User: The target is FliS, a flagellar secretion chaperone from Eubacteriales: MVYSHDIKKYREQYISTMTPPELVTLLYNEIIKNLKKSIIAINNKDIDGAHNSIVSAENIILHLIKSLDLSYPISFNLLKLYEYMYDCLIKSNVEKNSESITHIINMVADLRSTWVQAEKQSRMNSFKSEAK

The starting minibinder is: DKDSKKKKLGAEERKLFKELIKLMFEAQFLESKKNDDDKEKGKEESEEAKDSLLKKLDKLIKKLEKALKDNPDSEFLKVLLRIAKSLKEMFEN

This is the structural model for those sequences.
Amino acid sequence: MVYSHDIKKYREQYISTMTPPELVTLLYNEIIKNLKKSIIAINNKDIDGAHNSIVSAENIILHLIKSLDLSYPISFNLLKLYEYMYDCLIKSNVEKNSESITHIINMVADLRSTWVQAEKQSRMNSFKSEAK
Amino acid sequence: DKDSKKKKLGAEERKLFKELIKLMFEAQFLESKKNDDDKEKGKEESEEAKDSLLKKLDKLIKKLEKALKDNPDSEFLKVLLRIAKSLKEMFEN
């Protein structure tokens, strides 16, 4: 029980949102998947397919925004980044601009990488703390 | 060539973004350790980590200001600079 409390404390450092850290990275993967799909659709002149894929990514970003727990300082910074991404995708969808969509893919991939690295560090620290 | 410069500028913006999000997570980790009942040594280490974070933020803000001066219409750089300054204020107060 003391172990469980300490592990939970460290994990909460990196899941400042209300969404579990594993779910956050899965949602980032879904954003990237939909945005890559939209670029393919744009290249194929499939305007309806591009629209639907971009809207799917926008809805995931809205979910991330609504799931933020603003009692954590990092959530304010994530909110600003998510709002920027959302606004950027609205404009990209109107213009069907693959370059601006790629920019957002890169942002999400970099965020995902940082979440994974932070989560690994948290698990390593918790494991060392609980070893006797 | 302009295409080469445009690609290099985009890579610089992405590099600055990576620096910022690393500092965002470092700051969050530092805030969490502050809540532990660490001994006197832990307080010294926390203060040193805070000073190191502030120095990294100052350097990043200067890089962002320079990049924004070179590309004043970049909304991305404006957002990054706003976040970096907000993060710095969090630790100064």
């Amino acid at each position: 029980m003391v172990y469980s409390h300490d592990i939970k404390k460290y994990r909460e450092q990196y899941i400042s949102t209300m969404t579990p850290p594993e779910l956050v990275t899965l949602l980032y993967n879904e954003i990237i998947k939909n945005l890559k799909k939209s670029i393919i659709a744009i290249n194929n002149k499939d305007i309806d397919g591009a629209h639907n894929s971009i809207v799917s990514a926008e809805n995931i970003i809205l979910h991330l925004i609504k799931s933020l727990d603003l009692s954590y300082p990092i959530s304010f910074n994530l909110l600003k980044l998510y709002e920027y991404m959302y606004d950027c995708l609205i404009k990209s969808n109107v213009e069907k601009n693959s370059e601006s969509i790629t920019h957002i893919i890169n942002m999400v991939a970099d965020l995902r990488s940082t979440w994974v690295q932070a989560e690994k560090q948290s698990r390593m620290n918790s494991f060392k703390s609980e070893a006797k | 060539d302009k295409d080469s410069k445009k690609k290099k500028l985009g890579a610089e913006e992405r590099k600055l973004f990576k620096e910022l999000i690393k500092l965002m997570f470092e700051a969050q980790f530092l805030e969490s350790k502050k809540n532990d009942d660490d001994k006197e040594k832990g307080k010294e280490e926390s203060e040193e980590a805070k000073d190191s974070l502030l120095k990294k933020l100052d350097k990043l803000i200067k890089k962002l200001e320079k990049a924004l001066k070179d590309n004043p219409d970049s909304e991305f750089l404006k957002v990054l600079l706003r976040i970096a300054k907000s993060l710095k204020e969090m630790f100064e107060n």

How does it sit?

Advisor: Its first and third helices lie against a mostly helical face of FliS. From the first, Phe17, Ile21, Met24 and Phe25 cover a patch including target Ile74, Leu81, Met107, Leu111 and Trp115, while Arg14 pairs with target Asp110. From the third, Phe76, Val79 and Ile83 sit around target Leu81 and Tyr84.

All structures and outcomes here are computed, not measured, and real binding may differ. Substitutions are always in the binder, and carry forward only if the variant beats the working design, the best so far.

User: Arg14 bridges to target Asp110, and Phe29 grazes target Asn125. Is Arg14→Tyr with Phe29→Met predicted to strengthen binding?

Advisor: No, predicted binding gets much weaker. Tyr14 hydrogen-bonds to target His103 and Met29 reaches target Ala118, but these apparently cannot replace the salt bridge.

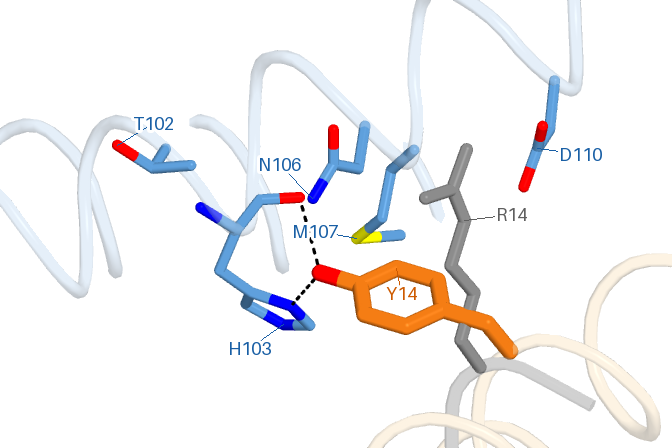
Arg14→Tyr near target His103, Asn106 and Asp110, with the old side chain gray, the new one orange and target residues blue. Dashes in these pictures mark polar contacts in a single prediction; the text counts only contacts that most of the models share.

User: Comment on Lys18→Met, Phe76→Leu and Ser86→Thr. Lys18 touches target Asp110, Phe76 rests on target Tyr84, His103 and Met107, and Ser86 skims target Asn77 and Lys80.

Advisor: Together they strongly disfavour predicted binding. Leu76 loses target His103, and Met18 offers target Asp110 no positive charge; either could contribute.

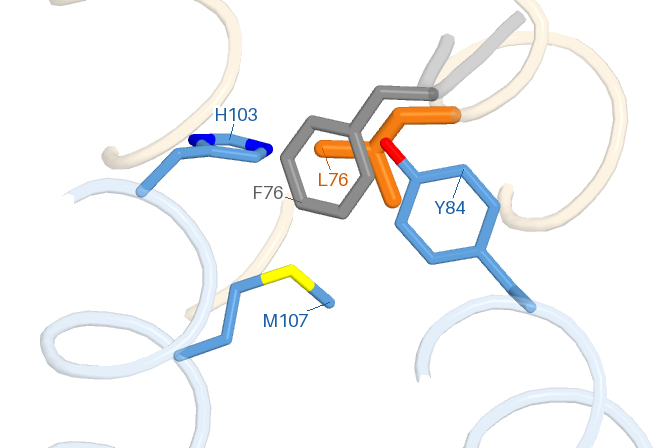
Phe76→Leu beside target Tyr84, His103 and Met107.

User: Phe17 contacts target Leu81, Met107, Asp110 and Leu111, Val79 meets target Tyr84, and Leu87 brushes target Asn77. Is the Phe17→Leu, Val79→Ile, Leu87→Phe variant worse than the working design?

Advisor: Yes, far worse, with no reliable predicted placement. Losing the Phe17 ring might leave a hydrophobic gap, but there are no contacts to check.

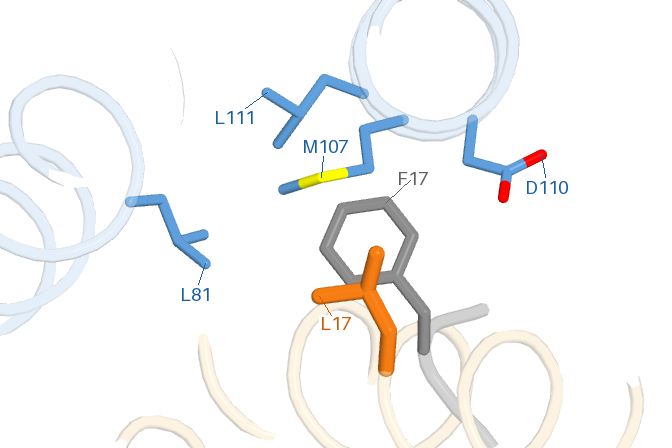
Phe17→Leu with target Leu81, Met107, Asp110 and Leu111.

User: Does replacing the salt-bridging arginine by Arg14→Pro, with Met24→Gln and Met90→Ala, strengthen binding? Met24 lies on target Asn77, Leu78 and Leu81, and Met90 on target Pro73.

Advisor: No, predicted binding weakens sharply. Gln24 hydrogen-bonds to target Asn77 but leaves both leucines, and Ala90 loses contact. The salt bridge goes, as does Gln28's hydrogen bond to the target Ile74 backbone. Proline may also distort the helix.

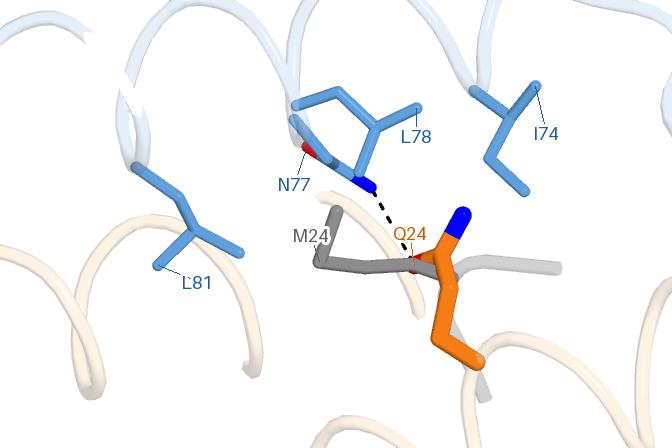
Met24→Gln among target Ile74, Asn77, Leu78 and Leu81.

User: Comment on Lys18→Glu, against target Asp110, plus Phe29→Tyr, near target Asn125.

Advisor: The pair disfavours predicted binding. Tyr29 stays peripheral, while Glu18 puts a negative charge beside the target's aspartate, making repulsion the likely cause.

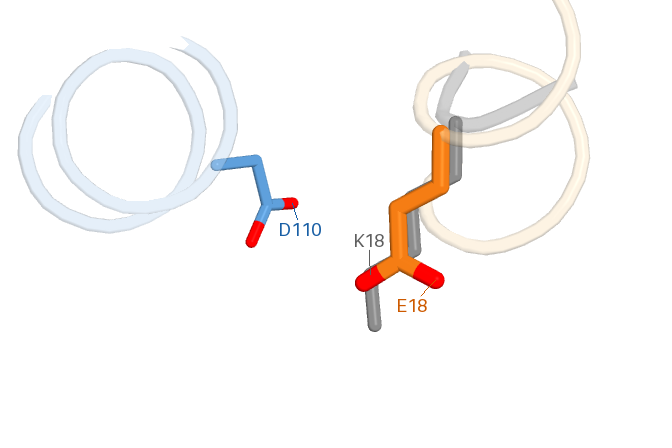
Lys18→Glu next to target Asp110.

User: Asp36 has no stable target contact, and Val79 touches target Tyr84. Is Asp36→Asn with Val79→Ile worse?

Advisor: No, the predictions are comparable. Ile79 keeps that contact and Asn36 gains none. The earlier loss involving Ile79 therefore probably came from the changes at 17 or 87.

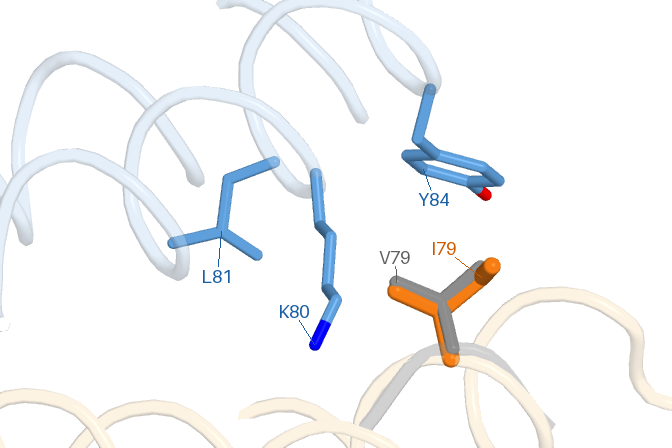
Val79→Ile near target Lys80, Leu81 and Tyr84.

User: Does Asp36→Ile, off the interface, with Phe76→Val, on target Tyr84, His103 and Met107, strengthen binding?

Advisor: No, predicted binding is far weaker and the pose uncertain. Valine is plausibly too short to span those residues, though Ile36 may contribute.

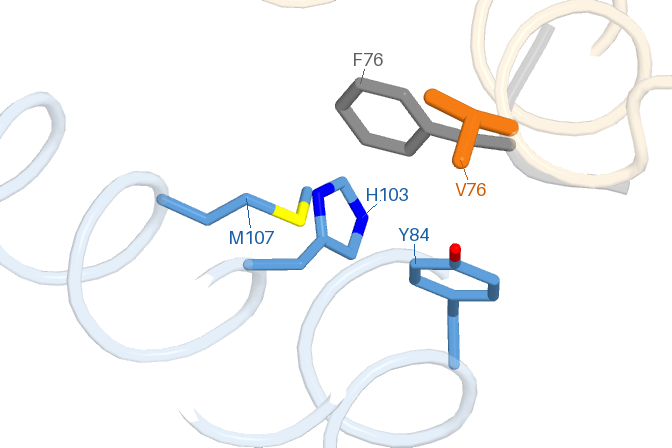
Phe76→Val with target Tyr84, His103 and Met107.

User: Comment on Ile21→Leu and Phe29→Ala. Ile21 nestles against target Asp110, Leu111 and Thr114; Phe29 only grazes the target.

Advisor: They favour predicted binding, and both enter the working design. Leu21 keeps the same partners, Ala29 makes no lasting contact, and target Leu111 now meets Phe25 instead of Phe17. Subtle repacking may help, but neither substitution is tested alone.

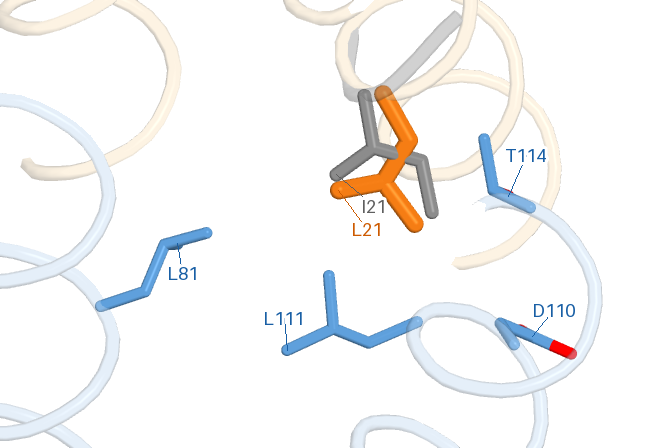
Ile21→Leu among target Leu81, Asp110, Leu111 and Thr114.

User: Arg14 and Leu21 both touch target Asp110. Is Arg14→Lys with Leu21→Glu worse?

Advisor: Yes, far worse, and no dependable pose is predicted. Lysine keeps the charge, but glutamate would sit between an acid and hydrophobic target Leu111, probably a costly setting.

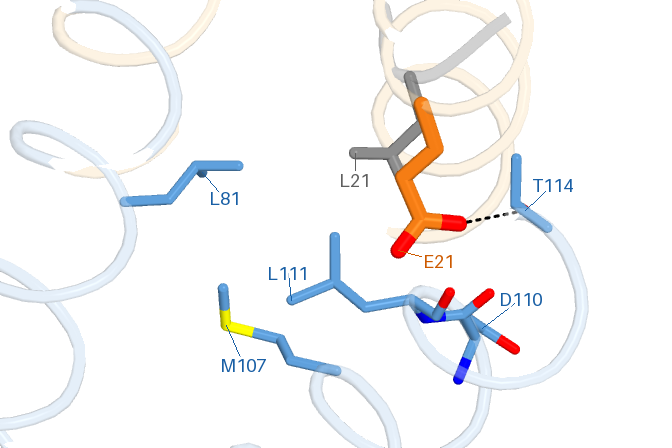
Leu21→Glu with target Leu81, Asp110, Leu111 and Thr114.

User: Do Arg14→Trp, Phe17→Ile and Met24→Tyr strengthen binding? Arg14 pairs with target Asp110, and the other two share target Leu81.

Advisor: No, predicted binding falls steeply, without a trustworthy pose. Lost charge and reshaped hydrophobic packing are both possible causes.

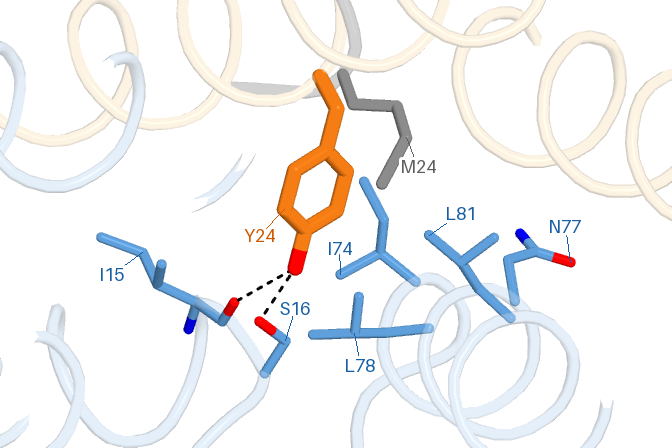
Met24→Tyr with target Ile74, Asn77, Leu78 and Leu81.

User: Comment on Arg14→Asn, Leu21→Ile and Met90→Trp, at the salt bridge, target Leu111 and target Pro73 respectively.

Advisor: They disfavour predicted binding. Asn14 loses the bridge, Trp90 keeps the proline contact, and with Ile21, target Leu111 returns from Phe25 to Phe17. The missing bridge and reversed packing could both matter.

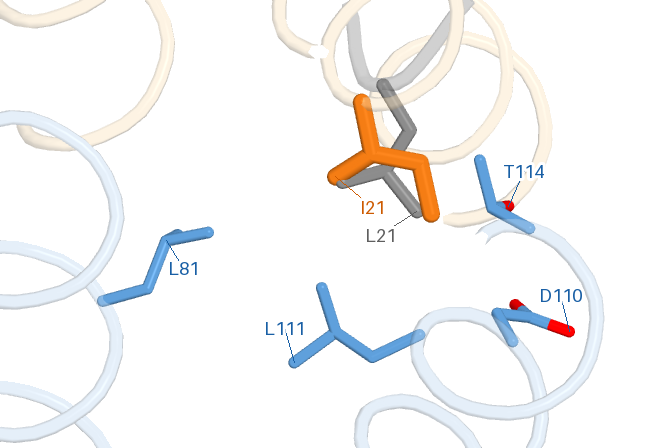
Leu21→Ile among target Leu81, Asp110, Leu111 and Thr114.

User: Is Leu21→Phe, Phe76→Lys and Ile83→Val worse? Leu21 meets target Leu111, Phe76 target Tyr84, and Ile83 target Asn77, Lys80 and Leu81.

Advisor: Yes, far worse, with no convincing predicted placement. Crowding at 21, charge at 76 or a gap at 83 might be responsible.

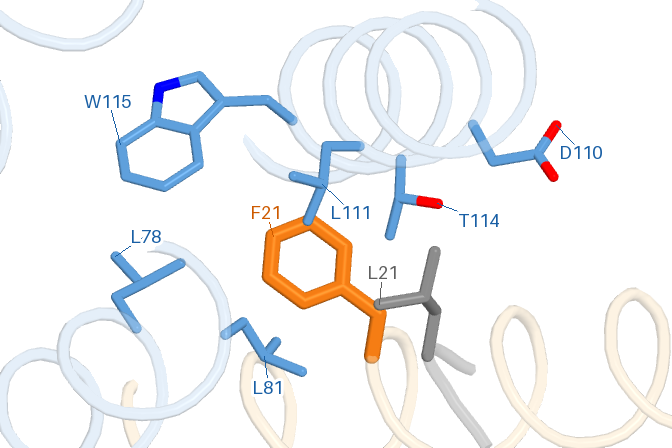
Leu21→Phe with target Leu78, Leu81, Leu111 and Trp115.

User: Gly10 and Ser32 make no steady contact, and Ser86 skims target Asn77 and Lys80. Do Gly10→Lys, Ser32→Asn and Ser86→Asn strengthen binding?

Advisor: Yes, predicted binding strengthens, and all three join the working design. Lys10 forms a salt bridge with target Glu99, Asn86 hydrogen-bonds to target Asn77, and Asn32 stays clear. The new polar links may help, as may replacing a flexible glycine within a helix.

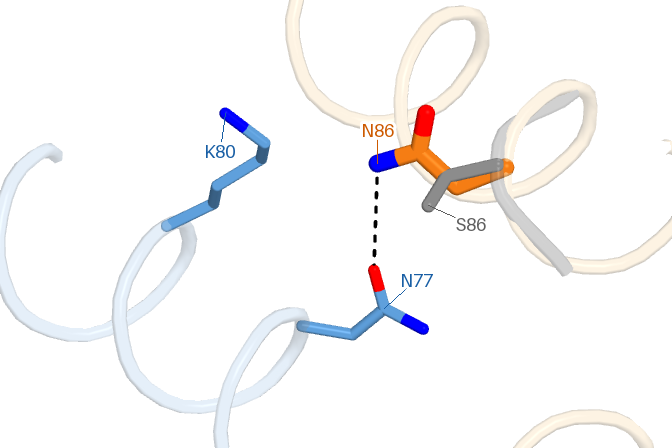
Ser86→Asn beside target Asn77 and Lys80.

User: Comment on Arg82→Asp and Glu89→Ala. Arg82 leans on target Lys80; Glu89 has no regular partner.

Advisor: They neither favour nor disfavour predicted binding. Asp82 bridges to the lysine, but Asn86 loses its hydrogen bond, perhaps an even trade.

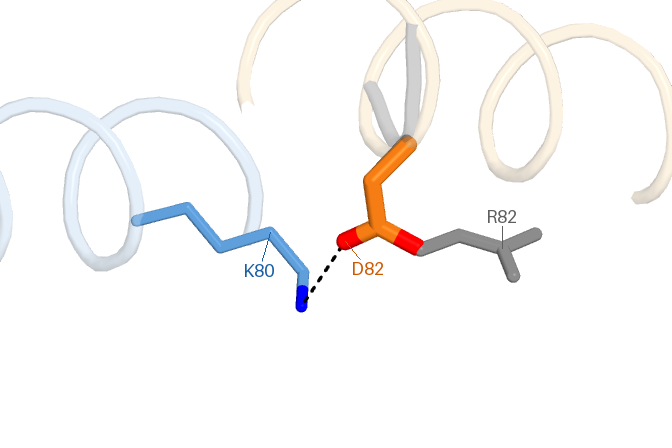
Arg82→Asp next to target Lys80.

User: Is Asp38→Lys, in a loop off the interface, with Val79→Leu, on target Tyr84, worse?

Advisor: No, they are comparable in the prediction. Leu79 additionally reaches target Lys80 and Leu81, but Arg82's contact and Asn86's hydrogen bond disappear, possibly offsetting that.

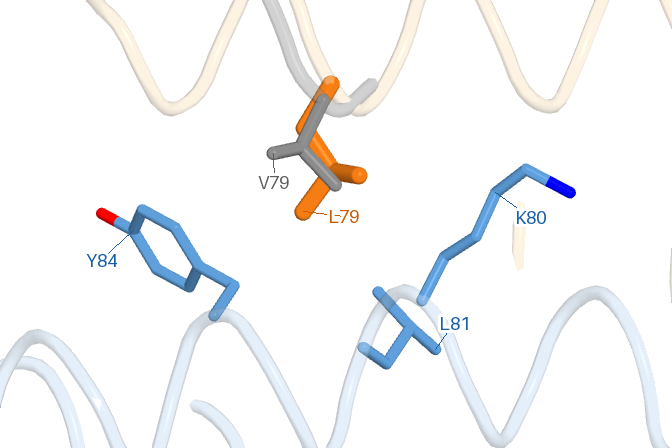
Val79→Leu near target Lys80, Leu81 and Tyr84.

User: Does the same Val79→Leu strengthen binding alongside Lys41→Tyr, a second-helix position without target contact?

Advisor: No, predicted binding stays about the same. Tyr41 finds no partner and the same trade recurs, suggesting that extra bulk at 79 adds little.

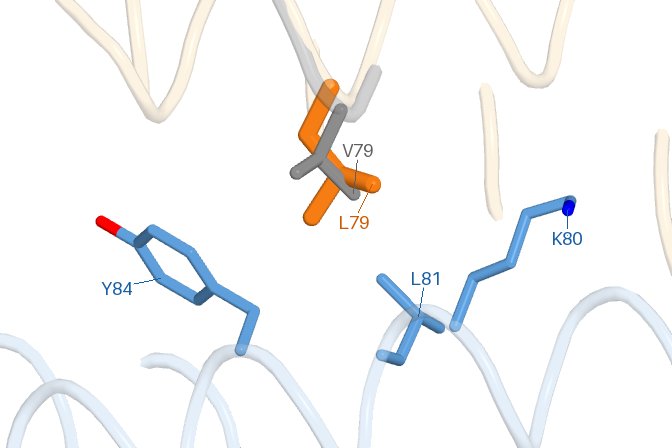
Val79→Leu in this variant, with target Lys80, Leu81 and Tyr84.

User: Comment on Asp38→Lys, Ser46→Ile and Glu75→Lys. Only Glu75 touches the target, lightly, at Tyr84.

Advisor: They leave predicted binding essentially unchanged. Lys75 still only brushes the tyrosine, and the others stay away. Asn86's hydrogen bond vanishes again, so it seems dispensable.

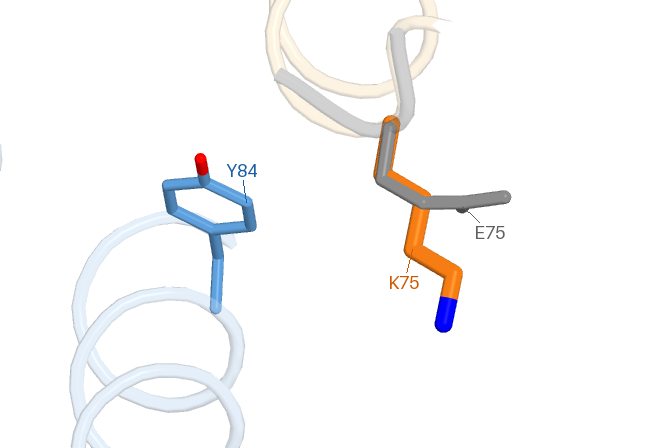
Glu75→Lys near target Tyr84.

User: Which design is best overall?

Advisor: The one carrying Gly10→Lys, Ile21→Leu, Phe29→Ala, Ser32→Asn and Ser86→Asn. It has a confidently modelled interface and is predicted to bind far better than the start.

Its sequence is: DKDSKKKKLKAEERKLFKELLKLMFEAQALENKKNDDDKEKGKEESEEAKDSLLKKLDKLIKKLEKALKDNPDSEFLKVLLRIAKNLKEMFEN

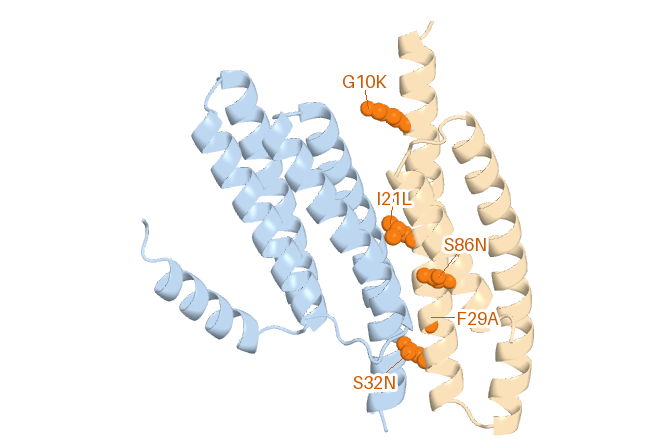
The final complex, with the target pale blue, the binder pale orange and side chains that differ from the start as orange spheres.

User: What does this target want from a binder?

Advisor: The predictions favour a hydrophobic centre with complementary charges at its edge, though the substitutions came in groups, so individual roles are inferred. The centre uses phenylalanines at binder positions 17, 25 and 76, with Leu21, Met24 and Ile83. Position 79 accepts valine, isoleucine or leucine.

At the edge, they favour Arg14 and Lys18 by target Asp110, and Lys6 and Lys10 bridging to target Glu99. Gln28 and Asn86 supply hydrogen bonds to target Ile74 and Asn77.

They argue against acids near target Asp110, losing Arg14, shrinking Phe17 or Phe76, and putting polar or bulkier residues at 21 or 24.